User: The target is a bacterial nucleotidyltransferase domain-containing protein.

Target sequence: MKAHLPAYPLYGPELPASIADLVRLGVFLSDPDRVLLFGSQARGSAAPWSDWDLAFVGIRDRGGFTRLRIDVEEEPITLRDVDLVPFEEAGAGLQEEILRDGVVLYEK

Starting minibinder: QRRRRRRRRRRRRRKGRTDRQIIARLERIQRRLMRLLRRIREELRRAARAGGEDGEEEIRRLARRIARIKRLLIENMKLRRAYLRRLRAQ

Predicted complex (target, then binder):
């Protein structure tokens, strides 16, 4: 069966397949400059049911990002808990943390 | 006044979910996935009857969604089994 969603190259550590799918869908829908993994998953200290924290930088399609947030809750792509952060809307402290600890997963 | 501080407090560390709460969440997700799968299979049948280039493209899109839902259902089952074992061991 052929996939029509672009197979965007992803960087960084190997991700669970459902998280990689989510990142690629998010890139397709929201057209960001970058996507970074941050938080405990990025630091390698995650507990078994820890959130997957993803920062989207330079979102060009806000409607697409809203659609992504809806899909996470209503048409599940992953069973894991995900926190989707639009970087430019985050507070300065969180922005600094993301840039310091974040792992680039996608860059346009 | 200090909306930014309130937002950070709302983002406070999530209290750990109990194994029972995780199992209940997974059961709700399973029911939702099963209902979604049923609806998509109906859409697939309609697309197959419609035919043509648009019908073929829709069939491929729907088939990818079905495959994803099936993977999630398998993962859901594995997680529920794991958390049930943890709960029984307590």
């Amino acid at each position: 069966m052929k996939a029509h969603l672009p197979a965007y190259p992803l960087y960084g550590p190997e991700l669970p397949a459902s998280i990689a799918d989510l990142v690629r869908l998010g890139v397709f829908l929201s057209d960001p400059d970058r996507v970074l993994l941050f938080g405990s998953q990025a630091r390698g200290s995650a507990a078994p049911w820890s959130d997957w924290d993803l920062a989207f930088v330079g979102i060009r399609d806000r409607g697409g990002f809203t659609r992504l947030r809806i899909d996470v809750e209503e048409e599940p792509i992953t069973l894991r808990d995900v926190d989707l952060v639009p970087f430019e809307e985050a507070g300065a402290g969180l922005q600094e943390e993301i840039l310091r600890d974040g792992v680039v997963l996608y860059e346009k | 006044q200090r909306r930014r501080r309130r937002r950070r407090r709302r983002r406070r560390r999530r209290k750990g979910r109990t194994d029972r709460q995780i199992i209940a969440r997974l059961e709700r997700i399973q029911r939702r996935l099963m209902r979604l799968l049923r609806r998509i299979r109906e859409e697939l049948r309609r697309a197959a009857r419609a035919g043509g280039e648009d019908g073929e493209e829709e069939i491929r899109r729907l088939a990818r969604r079905i495959a994803r839902i099936k993977r999630l259902l398998i993962e859901n089952m594995k997680l529920r089994r794991a958390y049930l074992r943890r709960l029984r061991a307590q």

Reply: Every structure and every effect on binding described here is computed rather than measured.

User: What does Leu33Arg/Arg65Leu do to the binder?

Reply: It is predicted to diminish binding greatly, so the starting design remains the baseline. Binder Leu33 originally rests against target Pro76, and binder Arg65 forms a salt bridge with target Glu75. The variant cannot be placed reliably, perhaps because it puts charge at a nonpolar contact while removing a charge pair.

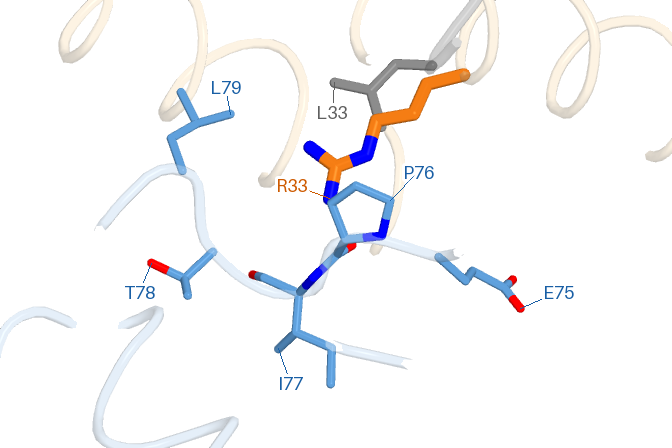
Leu33Arg, overlaid on the baseline pose near target Pro76 and Ile77, with the old side chain gray, the new one orange and target residues blue. Dashes in these pictures mark polar contacts in a single prediction; the text counts only contacts that most of the models share.

User: What about Leu36Glu?

Reply: The modelled interface deteriorates sharply. Binder Leu36 lies against target Glu75, so a glutamate here probably brings like charges together. No dependable pose emerges to confirm that.

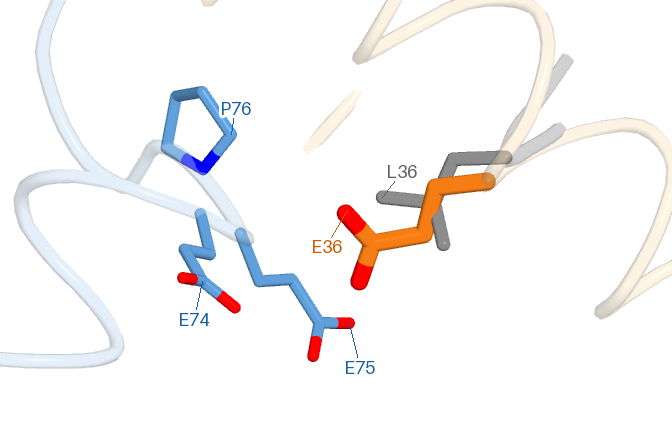
Leu36Glu, overlaid on the baseline pose beside target Glu74, Glu75 and Pro76.

User: And Ile22Val/Leu33Ala?

Reply: This variant is predicted to bind far more weakly. In the baseline, binder Ile22 meets target Trp49 and binder Leu33 meets target Pro76. Shortening both plausibly sacrifices hydrophobic contact, although the resulting arrangement is uncertain.

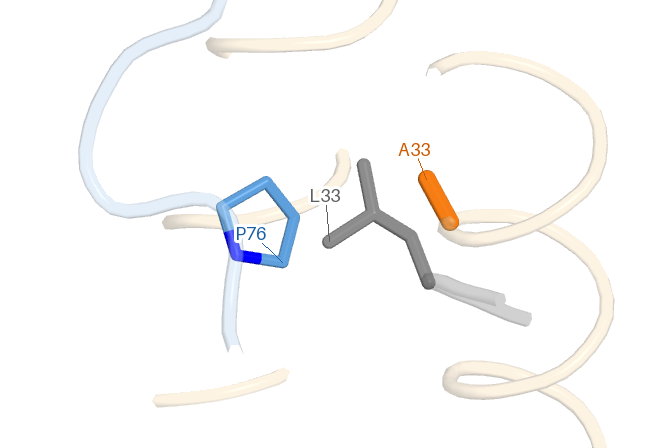
Leu33Ala beside target Pro76.

User: How does Arg68Tyr/Glu75Met fare?

Reply: It is predicted to destabilize the complex severely. Binder Arg68 normally leans on target Ile77, while binder Glu75 contacts target Leu79 and pairs with target Arg80. Methionine cannot keep that salt bridge, but with no trustworthy pose and two changes at once, the cause stays open.

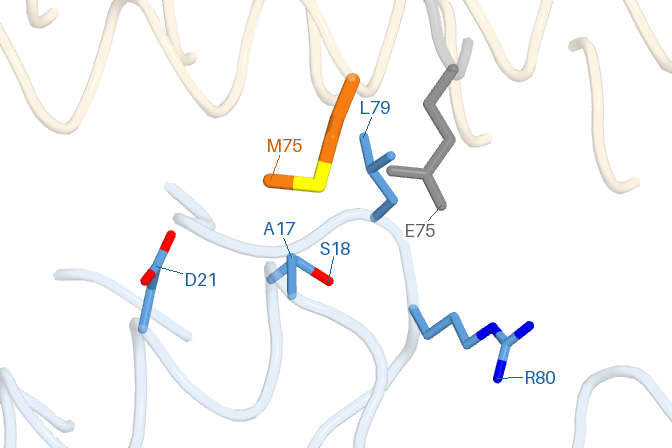
Glu75Met with target Asp21, Leu79 and Arg80.

User: What happens with Ile22Ala/Arg71Tyr?

Reply: The modelled interaction gets much weaker, and the binder's placement becomes unclear. Alanine offers less surface to target Trp49 than binder Ile22 does, and tyrosine lacks the charge that pairs binder Arg71 with target Asp21. Either loss could matter.

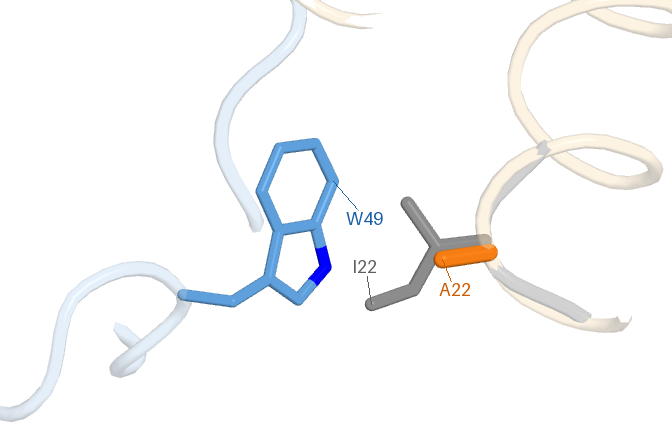
Ile22Ala, overlaid on the baseline pose next to target Trp49.

User: And Asn76His?

Reply: It is predicted to diminish binding sharply. Binder Asn76 only grazes target Leu79, and the variant has no reliable pose. The larger ring may fit poorly, but the contacts do not explain so large an effect.

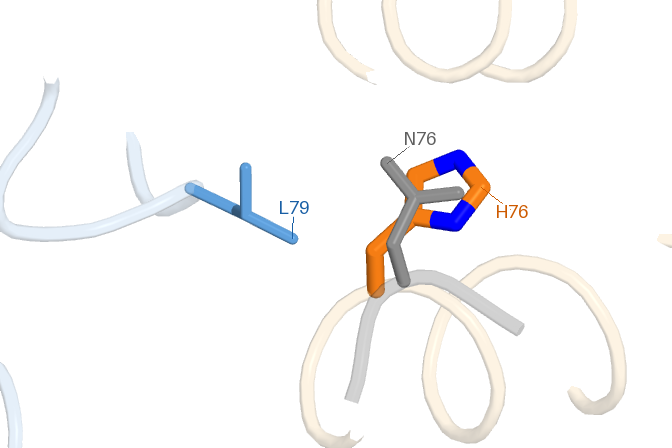
Asn76His near target Leu79.

User: What does Arg32Lys/Arg49Ala do?

Reply: It is predicted to boost binding and becomes the baseline. Binder Lys32 keeps arginine's hydrogen bond to the backbone of target Glu73 and adds contact with target Pro76. Binder position 49 has no lasting contact before or after. Elsewhere, binder Arg14 and Arg17 gain salt bridges to target Asp53 and Asp51, respectively. Lysine may fit better while retaining a useful charge, but neither change is tested alone.

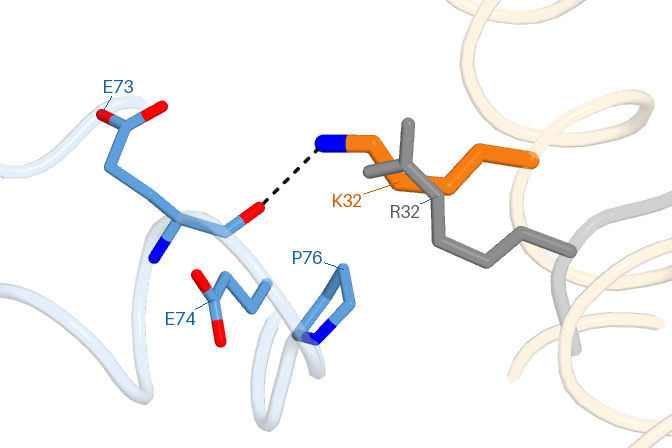
Arg32Lys with target Glu73, Glu74 and Pro76.

User: How about Arg14Tyr/Arg25Tyr?

Reply: The modelled interface deteriorates greatly, so the baseline stands. Binder Arg14 forms salt bridges with target Asp51 and Asp53, while binder Arg25 pairs with target Asp81 and hydrogen-bonds to the backbone of target Leu79. In the variant's shifted pose, Tyr14 reaches target Leu79 and Asp81, Tyr25 holds no steady contact, and binder Arg17 loses its salt bridges too. This aspartate cluster appears to favor positive partners.

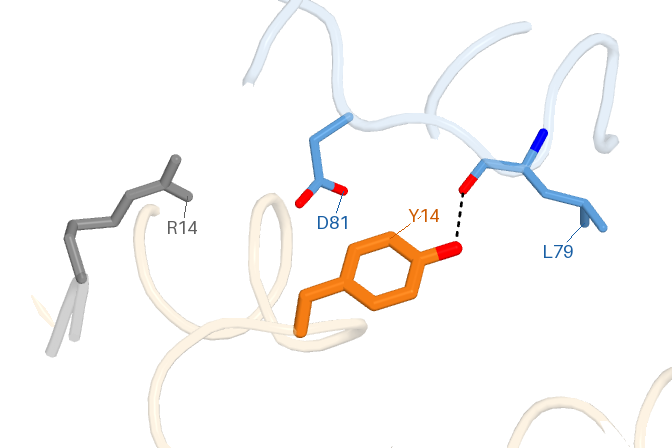
Arg14Tyr near target Leu79 and Asp81, with the old binder overlaid on the new pose.

User: What about Ile29Met/Leu79Glu?

Reply: This variant is predicted to bind more tightly, and both changes carry forward. Binder Ile29 only brushes target Leu79, whereas Met29 settles against it, plausibly thanks to its longer, flexible side chain. Binder position 79 contacts target Trp49 as either leucine or glutamate. Their separate contributions are unknown.

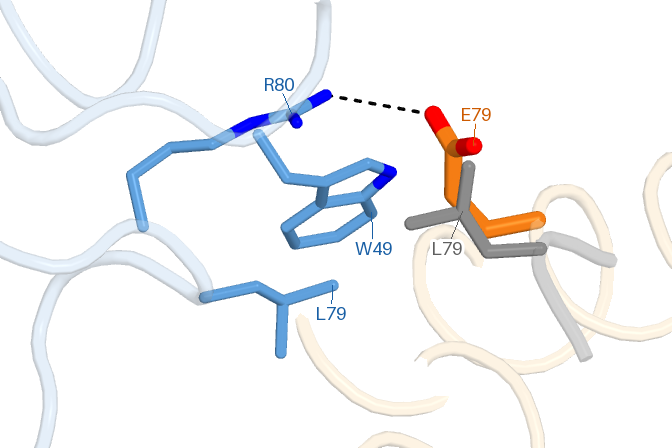
The binder's Leu79Glu with target Trp49, Leu79 and Arg80.

User: And Ile22Leu?

Reply: The modelled interaction gets weaker, so isoleucine stays. Leucine still meets target Trp49, but the pose moves: binder Leu26 loses that ring, and binder Arg17 loses its hydrogen bond to the same tryptophan's backbone and its salt bridge to target Asp81. Isoleucine's branching may help seat these neighbors.

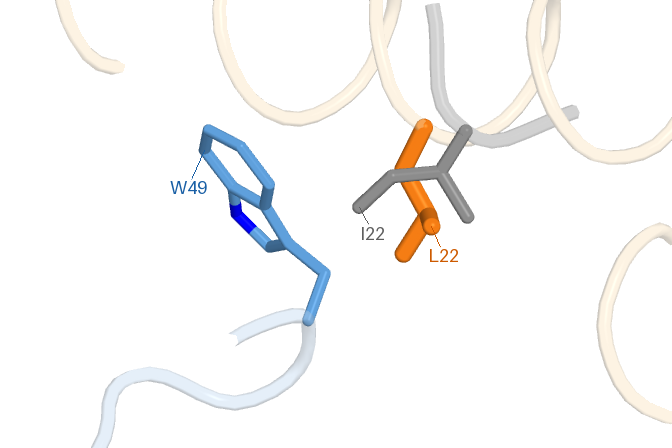
Ile22Leu beside target Trp49.

User: What does Lys32Glu do?

Reply: It is predicted to destabilize the complex and is dropped. Binder Lys32 bonds to the backbone of target Glu73 and touches target Pro76, while Glu32 maintains neither contact. A carboxylate cannot donate that hydrogen bond and is probably repelled by the target's nearby glutamates.

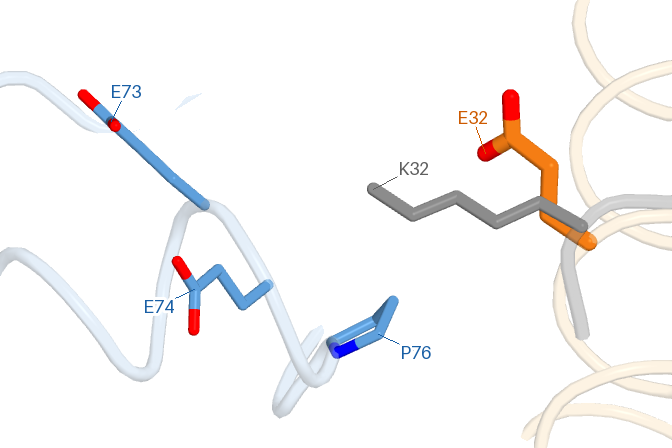
Lys32Glu with target Glu73, Glu74 and Pro76.

User: How does Ile40Leu/Arg61Asp fare?

Reply: The modelled interface improves, making this the baseline. Binder position 40 skims target Glu75 with either side chain, and binder position 61 has no persistent contact in either form. The contacts do not explain the gain.

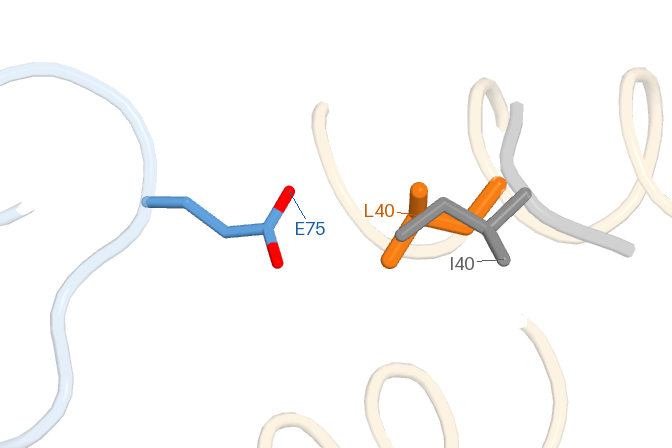
Ile40Leu near target Glu75.

User: And Leu26Phe?

Reply: It is predicted to diminish binding, so leucine remains. Both side chains contact target Trp49, but with phenylalanine, binder Tyr83 no longer lies against that tryptophan. The extra bulk may crowd a shared site.

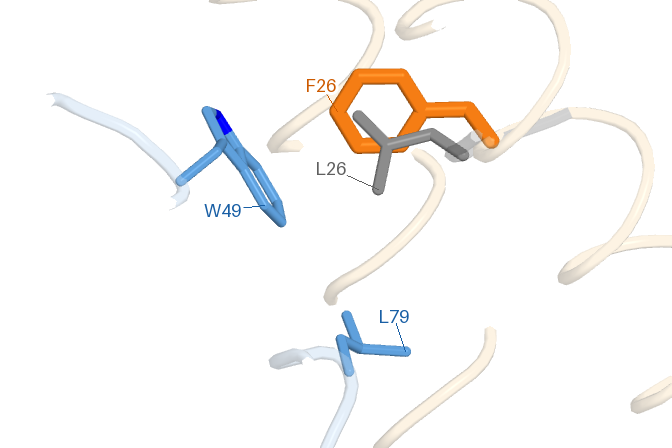
Leu26Phe with target Trp49 and Leu79.

User: What about Gly16Asn?

Reply: Predicted binding is essentially unchanged, and the baseline keeps glycine. Gly16, in a binder loop, just grazes target Ala47, and asparagine finds no steady partner, so little seems to be gained or lost.

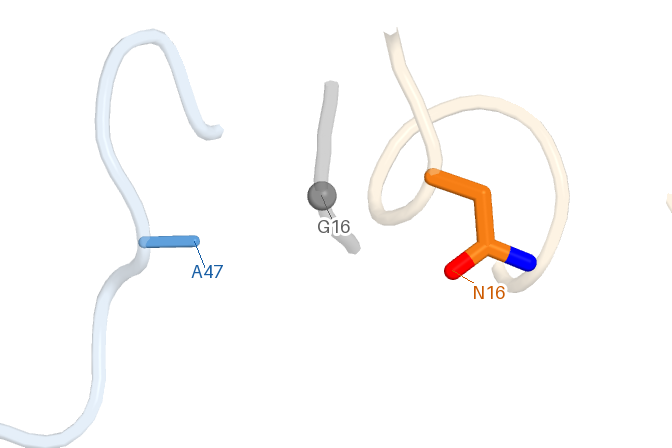
Gly16Asn near target Ala47.

User: What happens with Leu36Ala?

Reply: It is predicted to stabilize the complex and joins the baseline. Leucine presses against target Glu75, whereas alanine only brushes target Glu74 and Glu75. The pose shifts, bringing binder Met29 onto target Pro76 and binder Leu40 onto target Glu75, while binder Arg39 bonds to the backbone of target Glu74. Binder Arg25 and Lys32 give up their hydrogen bonds to the target backbone. A small, neutral residue may allow better overall seating, without the repulsion suspected for glutamate here.

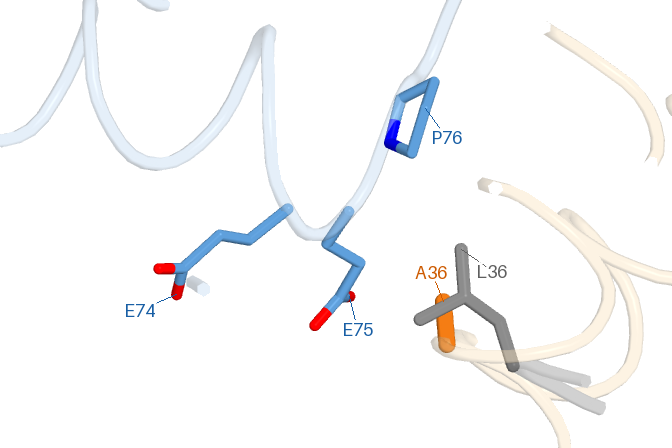
Leu36Ala with target Glu74, Glu75 and Pro76.

User: How about Met29Lys/Arg65Tyr?

Reply: This variant is predicted to bind much more weakly and is set aside. Binder Met29 covers target Pro76 and Leu79, and binder Arg65 pairs with target Glu75. Burying a charge and removing a salt bridge could both be costly, though the variant's pose is too uncertain to tell.

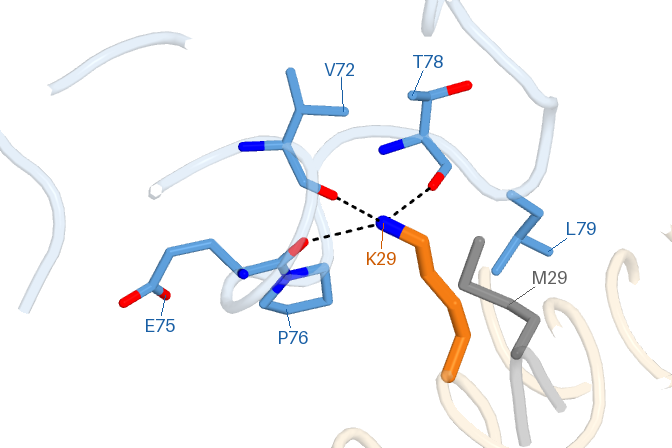
Met29Lys with target Pro76, Thr78 and Leu79.

User: And Arg39Ile/Leu40Asn?

Reply: The modelled interaction gets far weaker, leaving the baseline as it is. Binder Arg39 bonds to the backbone of target Glu74 and pairs with target Glu75, which binder Leu40 also contacts. Neither replacement engages the target steadily, and as the pose moves, binder Lys32 loses its salt bridge to target Glu73. The pair probably helps anchor this acidic stretch.

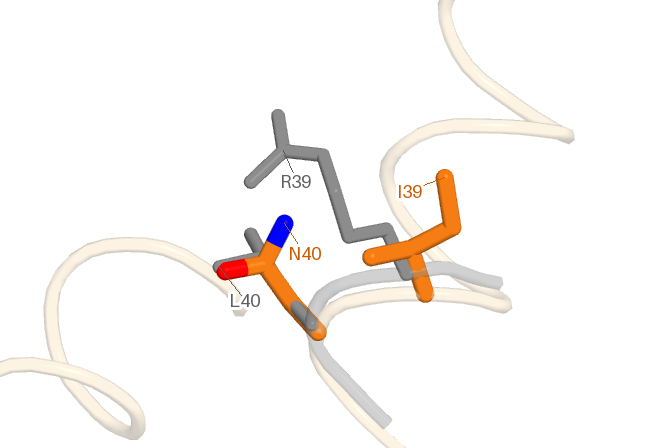
Arg39Ile/Leu40Asn, with the old binder overlaid on the new pose.

User: What does Arg65Asn/Ile69His do?

Reply: It is predicted to destabilize the complex greatly and is not kept. Binder Arg65 and Ile69 both engage target Glu75, through charge and packing respectively. In the altered pose, binder Asn65 meets target Ala3 and binder His69 scarcely reaches target Pro76. Losing the hold on that glutamate is a likely cause, and new backbone hydrogen bonds elsewhere apparently do not compensate.

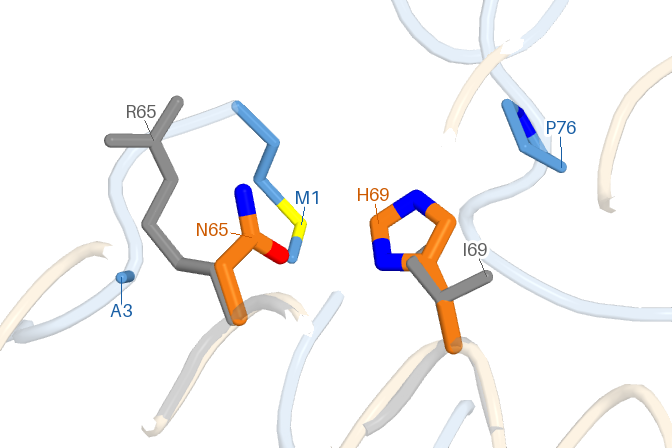
Arg65Asn/Ile69His near target Met1, Ala3 and Pro76, with the old binder overlaid on the new pose.

User: Which design is best overall?

Reply: The one carrying Ile29Met/Arg32Lys/Leu36Ala/Ile40Leu/Arg49Ala/Arg61Asp/Leu79Glu. It is predicted to bind far more tightly than the starting design, and its interface is modelled with confidence.

Final sequence: QRRRRRRRRRRRRRKGRTDRQIIARLERMQRKLMRALRRLREELRRAAAAGGEDGEEEIRDLARRIARIKRLLIENMKERRAYLRRLRAQ

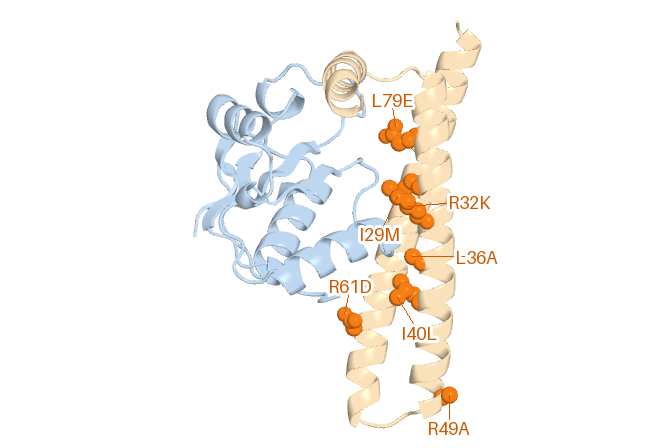
The whole final complex, with the target pale blue, the binder pale orange and side chains that differ from the start as orange spheres.

User: What does this target want from a binder?

Reply: The predictions favor well-fitted nonpolar contacts flanked by positive charge. Target Trp49 is met by binder Ile22, Leu26, Glu79 and Tyr83, and shape seems to matter there, since even Ile22Leu and Leu26Phe weaken predicted binding. The target stretch from Pro76 to Leu79 is covered by hydrophobic binder residues Met29, Leu33 and Leu72, alongside Asn76, where histidine is strongly disfavored.

For charge, the predictions favor binder Arg17 and Arg25 facing target Asp51 and Asp81, and binder Lys32 facing target Glu73. Target Glu75 is surrounded by binder Arg39, Arg65 and Arg68, with binder Leu40 and Ile69 supplying packing and a small alanine preferred at binder position 36.

They argue against glutamate at binder positions 32 and 36. They also disfavor replacing the salt-bridging arginines, trimming binder Ile22 or Leu33, and putting positive charge at binder positions 29 or 33, though those lessons rest on paired changes and are less certain for any single position.